The binder covers a stretch of shikimate kinase from Clostridia where helices and loops meet, a surface that mixes charged side chains with aromatic and aliphatic patches. All structures and all shifts in binding described here are computed predictions, and none has been checked by measurement.

Target sequence: MRILLVGVSCVGKSTIGKLLAEKLGYKFFDFDFEVEKRMGEHISSIKNRTLSEHGYREEVKHILRDILSEHKDDIVIAMPPSGLFHNYYAIIKKHPDVLTIALKDKAKNIVERLTFYDDESKPIYNVVNEDNKHLYYEDVKKDIEYFGRTYNKAKMQFNLNGMNANDSADALIQVIKQYIEKHDLMKSTNDD

Starting design, a 64-residue minibinder: MDDDDLDELDLSGYSDEDLELFKRIIKEDRAHNDGSSAGFYWYAYRRFKRILRRRKKEPTFYRR

Modelled complex:
Amino acid sequence: MRILLVGVSCVGKSTIGKLLAEKLGYKFFDFDFEVEKRMGEHISSIKNRTLSEHGYREEVKHILRDILSEHKDDIVIAMPPSGLFHNYYAIIKKHPDVLTIALKDKAKNIVERLTFYDDESKPIYNVVNEDNKHLYYEDVKKDIEYFGRTYNKAKMQFNLNGMNANDSADALIQVIKQYIEKHDLMKSTNDD
Amino acid sequence: MDDDDLDELDLSGYSDEDLELFKRIIKEDRAHNDGSSAGFYWYAYRRFKRILRRRKKEPTFYRR
Repeated sequence: MRILLVGVSCVGKSTIGKLLAEKLGYKFFDFDFEVEKRMGEHISSIKNRTLSEHGYREEVKHILRDILSEHKDDIVIAMPPSGLFHNYYAIIKKHPDVLTIALKDKAKNIVERLTFYDDESKPIYNVVNEDNKHLYYEDVKKDIEYFGRTYNKAKMQFNLNGMNANDSADALIQVIKQYIEKHDLMKSTNDD
Repeated sequence: MDDDDLDELDLSGYSDEDLELFKRIIKEDRAHNDGSSAGFYWYAYRRFKRILRRRKKEPTFYRR
């Protein structure tokens, strides 16, 4: 099975996706890391030559096409929050076997998990504090509103409800198994 | 859509040249927007600030 995770920044896509892949025996891809690896430059450099976020997605969308062409089974891909925007969604639709999952959580839980990255894609710590936390809480609410419009296009939505990454991966495995069973039952009833 | 999301942005202190850059970003991203209109101007503004920081050779940051 090929699994593609979307969700707002810092919902846990990469952490949960990596654990999910490990528990399934699947290969894991972080899309942003694959962009940097395959293009030989940092995301910050690619974004510096594009005027808009749309232009950025046009520059890098071929990386998604290549991953899906190279790996026909047993992968988990963690996409950026825009992972179902038309640039990527047009590619995803050509692979109807791909299970798209939108990870969701409350803004109050996401704000506790915020991680920032520098121009070399290295994590930066201690950005959020008591004086500025309310600003980042508002940013997370804007993220949920802005990107959330596209998440209804995913085949599955999954609410974390504040669970940690390991418990989320375990719960996801059970929900994925139920989805497969339901899909197989529907296929067997249509042959008559 | 007539909302006040643009009016929530503090655009004071930017040069006319900088504001023309912001207008260009808005025009291109609006033509291809998949997100909600309520958040659109915030994301265009964040992109604008990132570009300005890079022109000043200042560090930029992002979330995943």

Each mutant is built on the working design, the best so far, and compared with it. Changes always refer to binder residues.

## Positions 8 and 54

What happens with E8R in the first helix and R54P in the third? The pair is predicted to diminish binding. Position 8 hardly meets the target either way, but binder R54 gives up packing on target N48 and a salt bridge to target D119. Proline replaces neither and may also distort the helix.

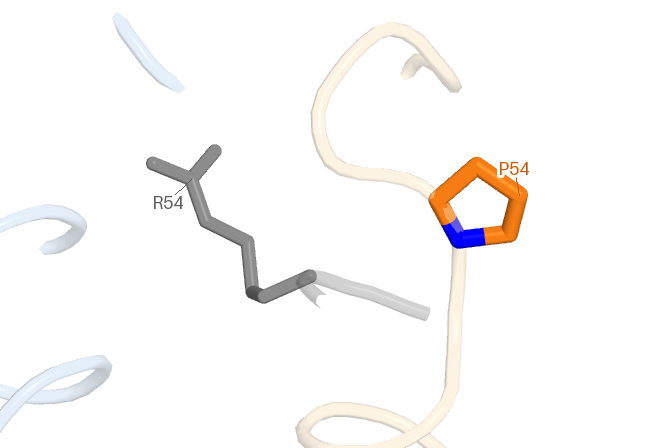
R54P with the old binder laid onto the new pose, old side chain gray and new orange; target residues, blue in close-ups, are too distant to appear. These views use one predicted model apiece and draw its polar contacts as dashes; the discussion ignores those that don't recur across predictions.

## Positions 33 and 47

How do N33H in the central loop and R47Y in the third helix fare? They are predicted to diminish binding sharply, and the mutant cannot be placed reliably on the target. Binder N33 had hydrogen-bonded to target Y146, while binder R47 had bonded to the backbone of target K47, T50 and L51 and paired with target E53. Tyrosine probably cannot reproduce that network, though either change could be responsible.

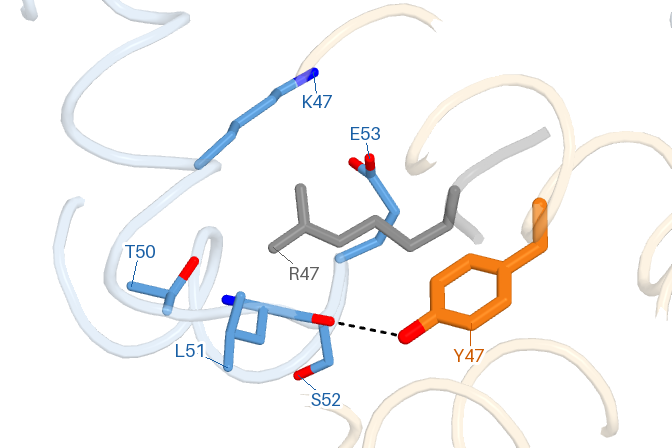
R47Y beside target K47, T50, L51, S52 and E53.

## Positions 32 and 61

What about two tyrosines, H32Y in the second helix and F61Y in the tail? Predicted binding stays about level, so neither is kept. Like the rings they replace, they rest on target H54 and I124, respectively.

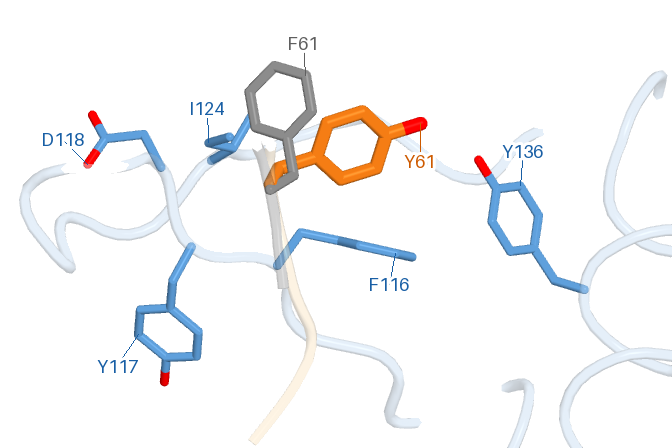
F61Y with target F116, Y117, D118 and I124.

## Positions 36 and 63

Suppose we make S36A in the central loop and R63L in the tail? This is predicted to diminish binding. Position 36 loses its hydrogen bonds to the backbone of target E145 and Y146. Position 63 trades a salt bridge with target D143 for packing on target S9 and L114, while still touching F116. The loop and tail each lose another hydrogen bond, so the cause is hard to place.

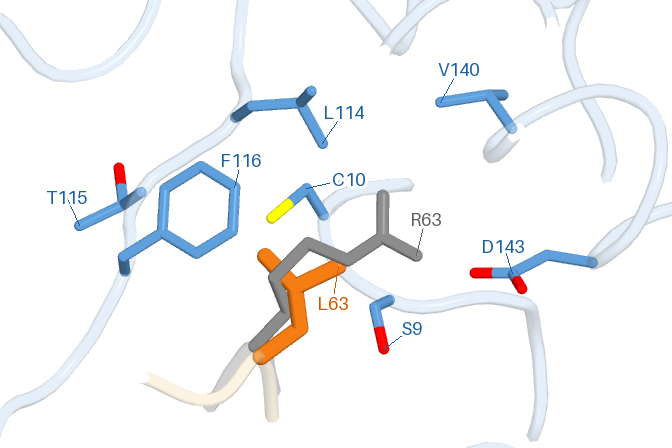
R63L among target S9, L114, F116 and D143.

## Positions 43 and 61

Do Y43F in the third helix and F61I in the tail matter? Together they leave predicted binding much the same. Without its hydroxyl, position 43 cannot hydrogen-bond to target D143, but the ring stays against target Y146 and F147. Binder I61 touches target F116 as well as I124.

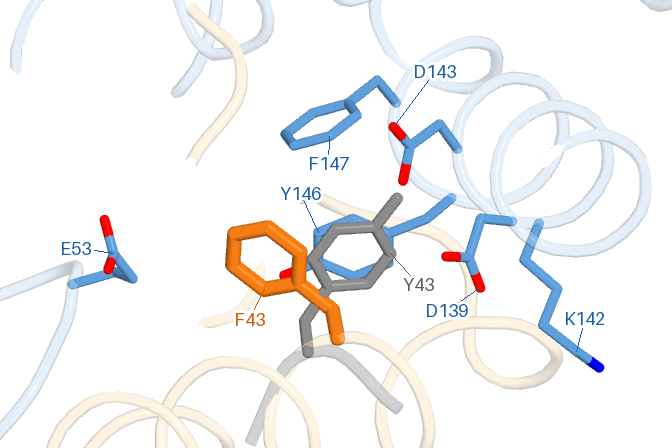
Y43F near target E53, D143, Y146 and F147.

## Positions 34 and 59

What follows from D34E in the central loop and P59V in the tail? Binding is predicted to diminish. The longer acid still lies on target F85 and H86 and reaches K153 for a salt bridge, but loses the hydrogen bond to the H86 side chain. Binder P59 had only grazed target D119, yet with valine there, neighboring T60 loses its backbone bond to that residue. A new salt bridge does not guarantee a gain.

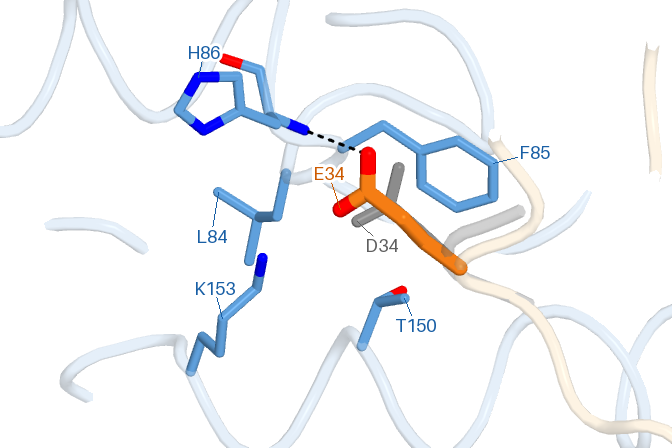
D34E with target F85, H86 and K153.

## Positions 38 and 64

How does the binder take A38L in the third helix and R64H at its C-terminus? The changes are predicted to diminish binding. Leucine sits on target E145 as alanine did. Histidine keeps contact with target S9 and Y117 and touches D32, but loses the salt bridge to D30 and the backbone bond to C10. The missing positive charge may contribute.

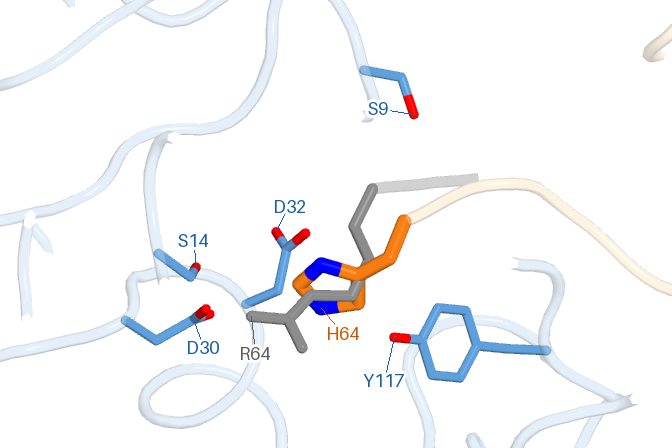
R64H beside target S9, D30, D32 and Y117.

## Positions 28 and 64

And E28Q in the second helix with R64K? Predicted binding holds roughly steady. Glutamine preserves the hydrogen bond to target S52, which seems to need no charge. Lysine, like histidine, loses the bonds to target D30 and C10, so those losses alone do not explain the previous result. Staying positive near the target's acids may help.

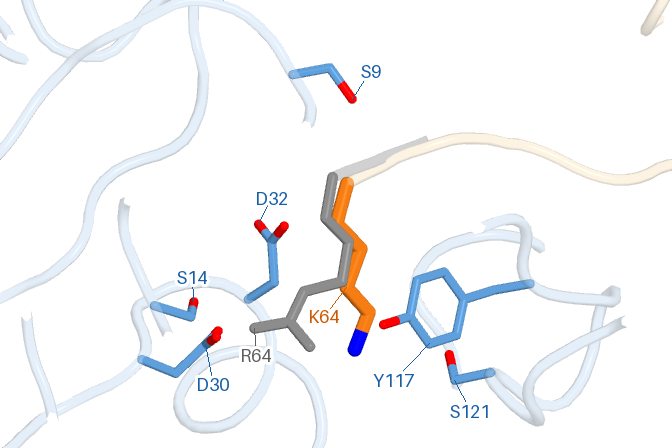
R64K beside target S9, D30, D32 and Y117.

## Positions 40 and 59

What do F40M in the third helix and P59K in the tail do? They make little difference to predicted binding. Both side chains at 40 merely brush target Y146, and lysine at 59 finds no lasting partner, so little is at stake at either site.

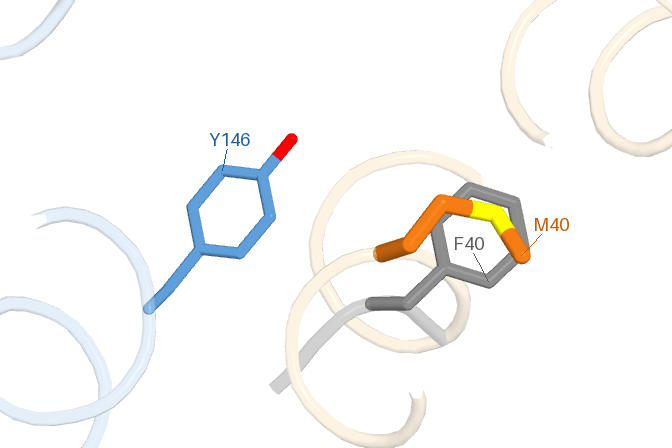
F40M next to target Y146.

## Positions 5 and 61

What if D5E in the first helix accompanies F61I? Predicted binding is essentially unchanged. The previously unengaged position 5 gains a salt bridge to target K142, and isoleucine again touches target F116 and I124. These additions bring no net benefit, and the starting sequence remains the working design.

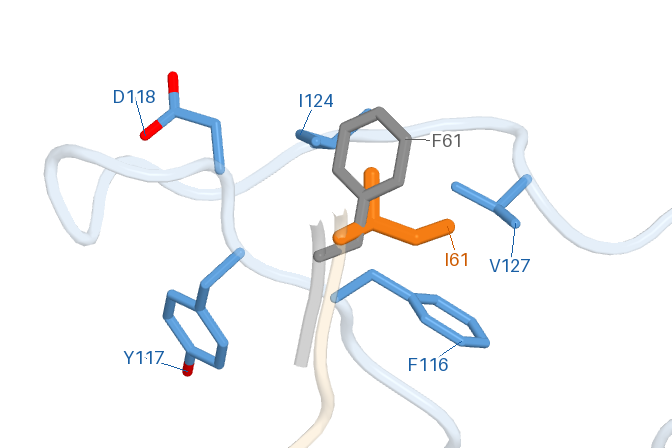
F61I with target F116, Y117 and I124.

## Positions 36 and 43

What comes of two alanines, S36A and Y43A? Binding is predicted to stay about the same. This time binder A36 keeps the backbone bond to target Y146, which needs no serine hydroxyl. Binder A43 still touches target Y146 but loses D143 and F147. A new salt bridge from binder R50 to target D119 may compensate.

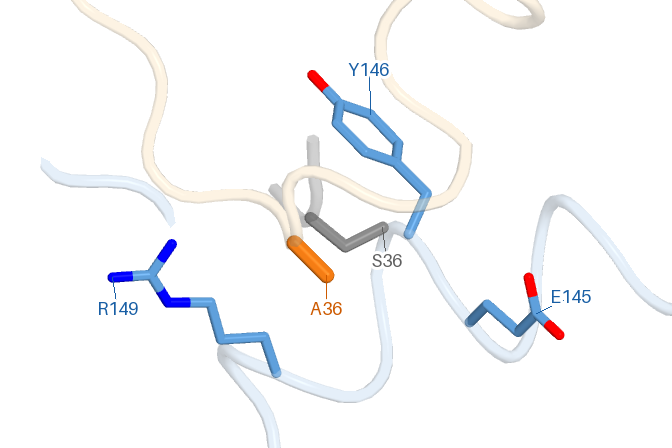
S36A with target E145, Y146 and R149.

## Positions 25 and 38

How about two serines, I25S in the second helix and A38S in the third? A large drop in binding is predicted, with no trustworthy model of the complex. Binder I25 had leaned on target L51, and binder A38 on target E145. Serine offers less nonpolar surface and favors helices less, so packing or folding could be suffering.

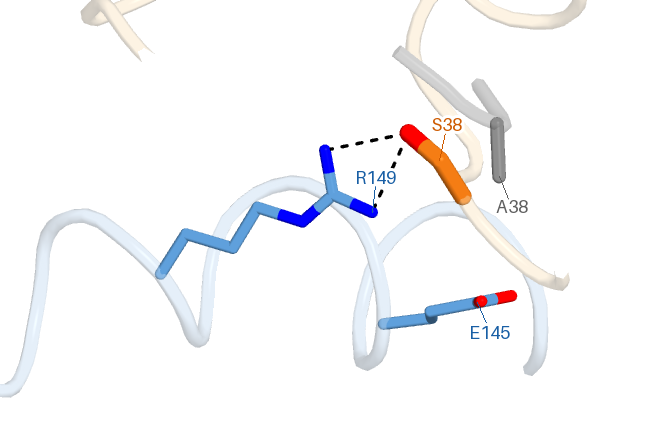
A38S near target E145 and R149.

## Positions 34 and 35

What do D34A and G35A do to the central loop? They are predicted to diminish binding. Neither alanine holds a stable contact, so the packing of binder D34 on target F85 and H86 disappears, along with both hydrogen bonds to H86. Binder N33 also releases target Y146. Replacing the flexible glycine may reshape the turn.

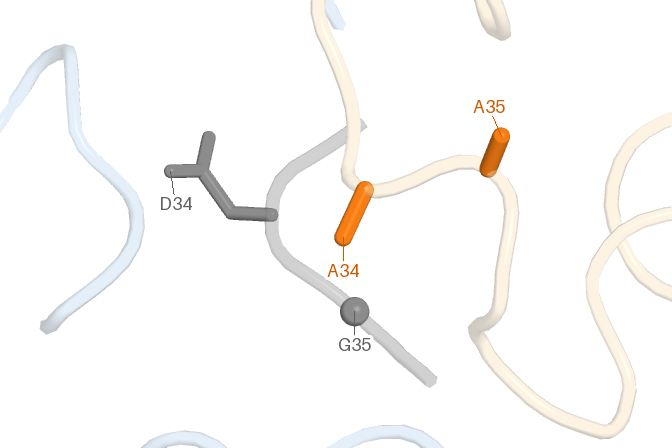
D34A and G35A with the old binder laid onto the new pose and no target residue near enough to draw.

## Positions 54 and 63

What happens when R54H joins R63L? The pair is predicted to boost binding, and this mutant becomes the working design. Binder H54 gives up the salt bridge to target D119 but adds a hydrogen bond to its packing on target N48. Binder R50 gains bonds to target S44 and N48. Leucine again leaves target D143 and lies against S9, L114 and F116, a largely nonpolar patch that plausibly suits it. Since R63L also appeared in a poorer mutant, it cannot take the credit alone.

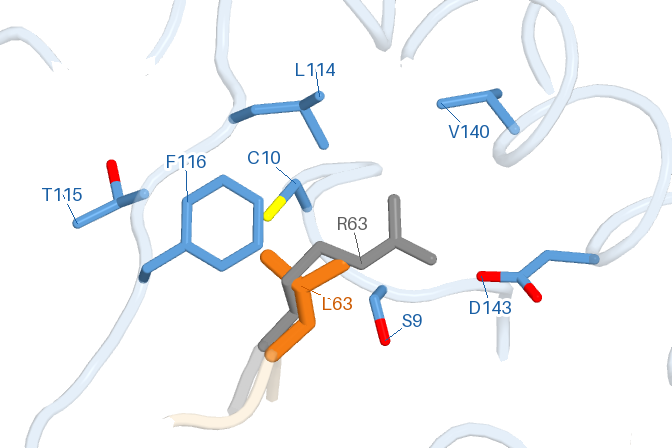
R63L among target S9, L114, F116 and D143.

## Positions 29 and 39

What is the effect of D29F in the second helix and G39F in the third? Predicted binding scarcely moves, and neither is kept. Position 29 exchanges a hydrogen bond to the backbone of target H54 for packing on target S52. Position 39, which only skimmed target Y146, now lies on K142 and E145. Contacts lost elsewhere may offset the added bulk.

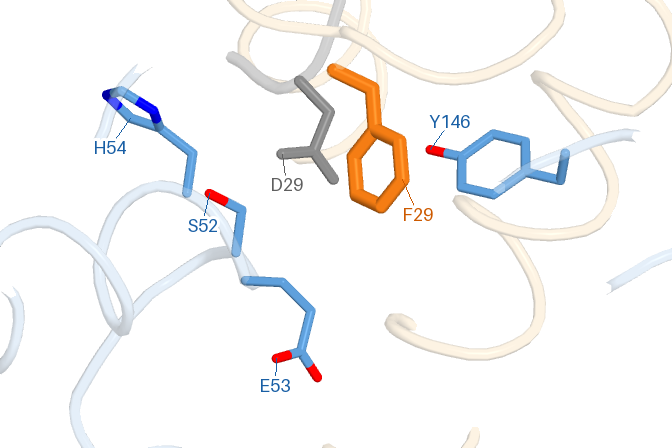
D29F with target S52, E53, H54 and Y146.

## Positions 5 and 33

What if D5E is paired with N33F? The mutant is predicted to diminish binding. Binder E5 finds no steady partner this time. Phenylalanine at 33 cannot make asparagine's hydrogen bond to target Y146 and hardly touches that ring, which suggests this loop position prefers a polar side chain.

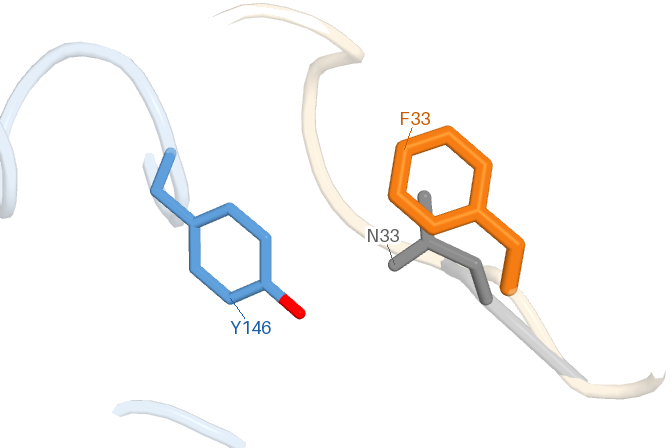
N33F beside target Y146.

## Positions 34 and 63

Where do D34N and L63D lead? They are predicted to diminish binding greatly. Asparagine keeps target F85 and the backbone bond to H86 but loses the bond to the H86 side chain. Aspartate at 63 leaves target L114 and F116 and sits near target D143. Repulsion between the two acids is a likely contributor, though the changes are not tested separately.

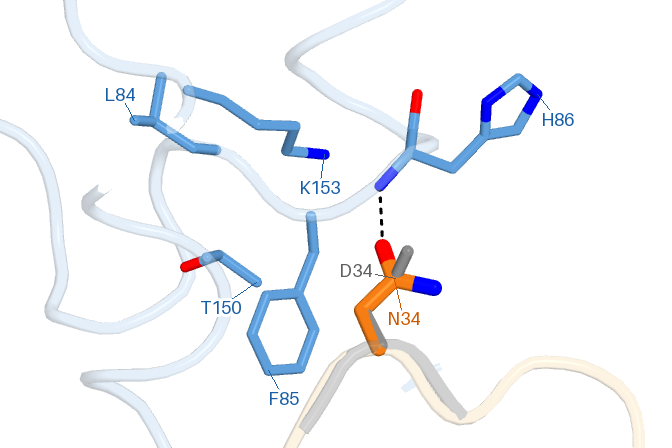
D34N with target F85, H86 and K153.

## Positions 21 and 29

What about L21I and D29E, both in the second helix? They are predicted to boost binding, and both are carried forward. Position 21 goes from a glancing contact with target L51 to none. The longer acid at 29 lies along target S52 and E53, bonding to the backbone of E53 instead of H54. Binder A38, F40 and W42 also gain packing on target E145, Y146 and D139, respectively. The helices may be seated better, but neither change is isolated.

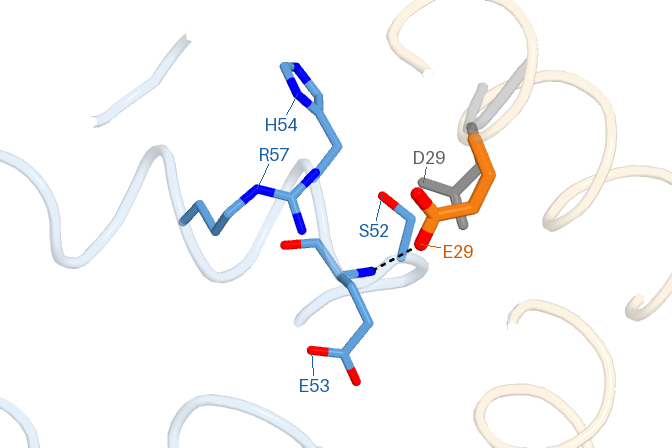
D29E with target S52, E53, H54 and R57.

## What this target wants

The best design carries L21I, D29E, R54H and R63L. It is predicted to bind far better than the start, with a confidently modelled interface.

Final design: MDDDDLDELDLSGYSDEDLEIFKRIIKEERAHNDGSSAGFYWYAYRRFKRILRHRKKEPTFYLR

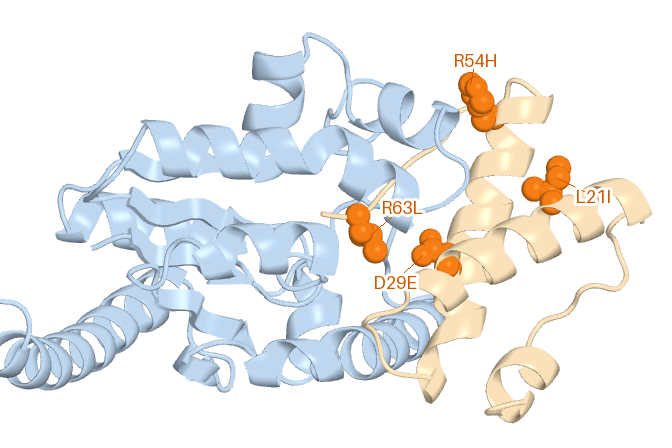
The final complex, with the target pale blue, the binder pale orange and the changed side chains as orange spheres.

Because changes come in pairs, each preference is an inference. Around target T50 to E53, the predictions favor arginine at binder 47 for its hydrogen bonds and salt bridge, a nonpolar residue at 25 against L51, and glutamate at 29. Nearby, histidine at binder 54 suits target N48. In the central loop they favor N33 for target Y146 and the short acid D34 for target H86; every mutant altering either fares worse. In the tail they favor leucine at 63 against target F116, together with histidine at 54, and a positive residue at 64 near target D30 and D32.

Binder positions 32, 40, 43 and 61 appear more forgiving. The predictions argue against an acid at 63, proline at 54, tyrosine at 47 and serines at 25 and 38 together, and against counting on an extra salt bridge or added bulk to improve binding.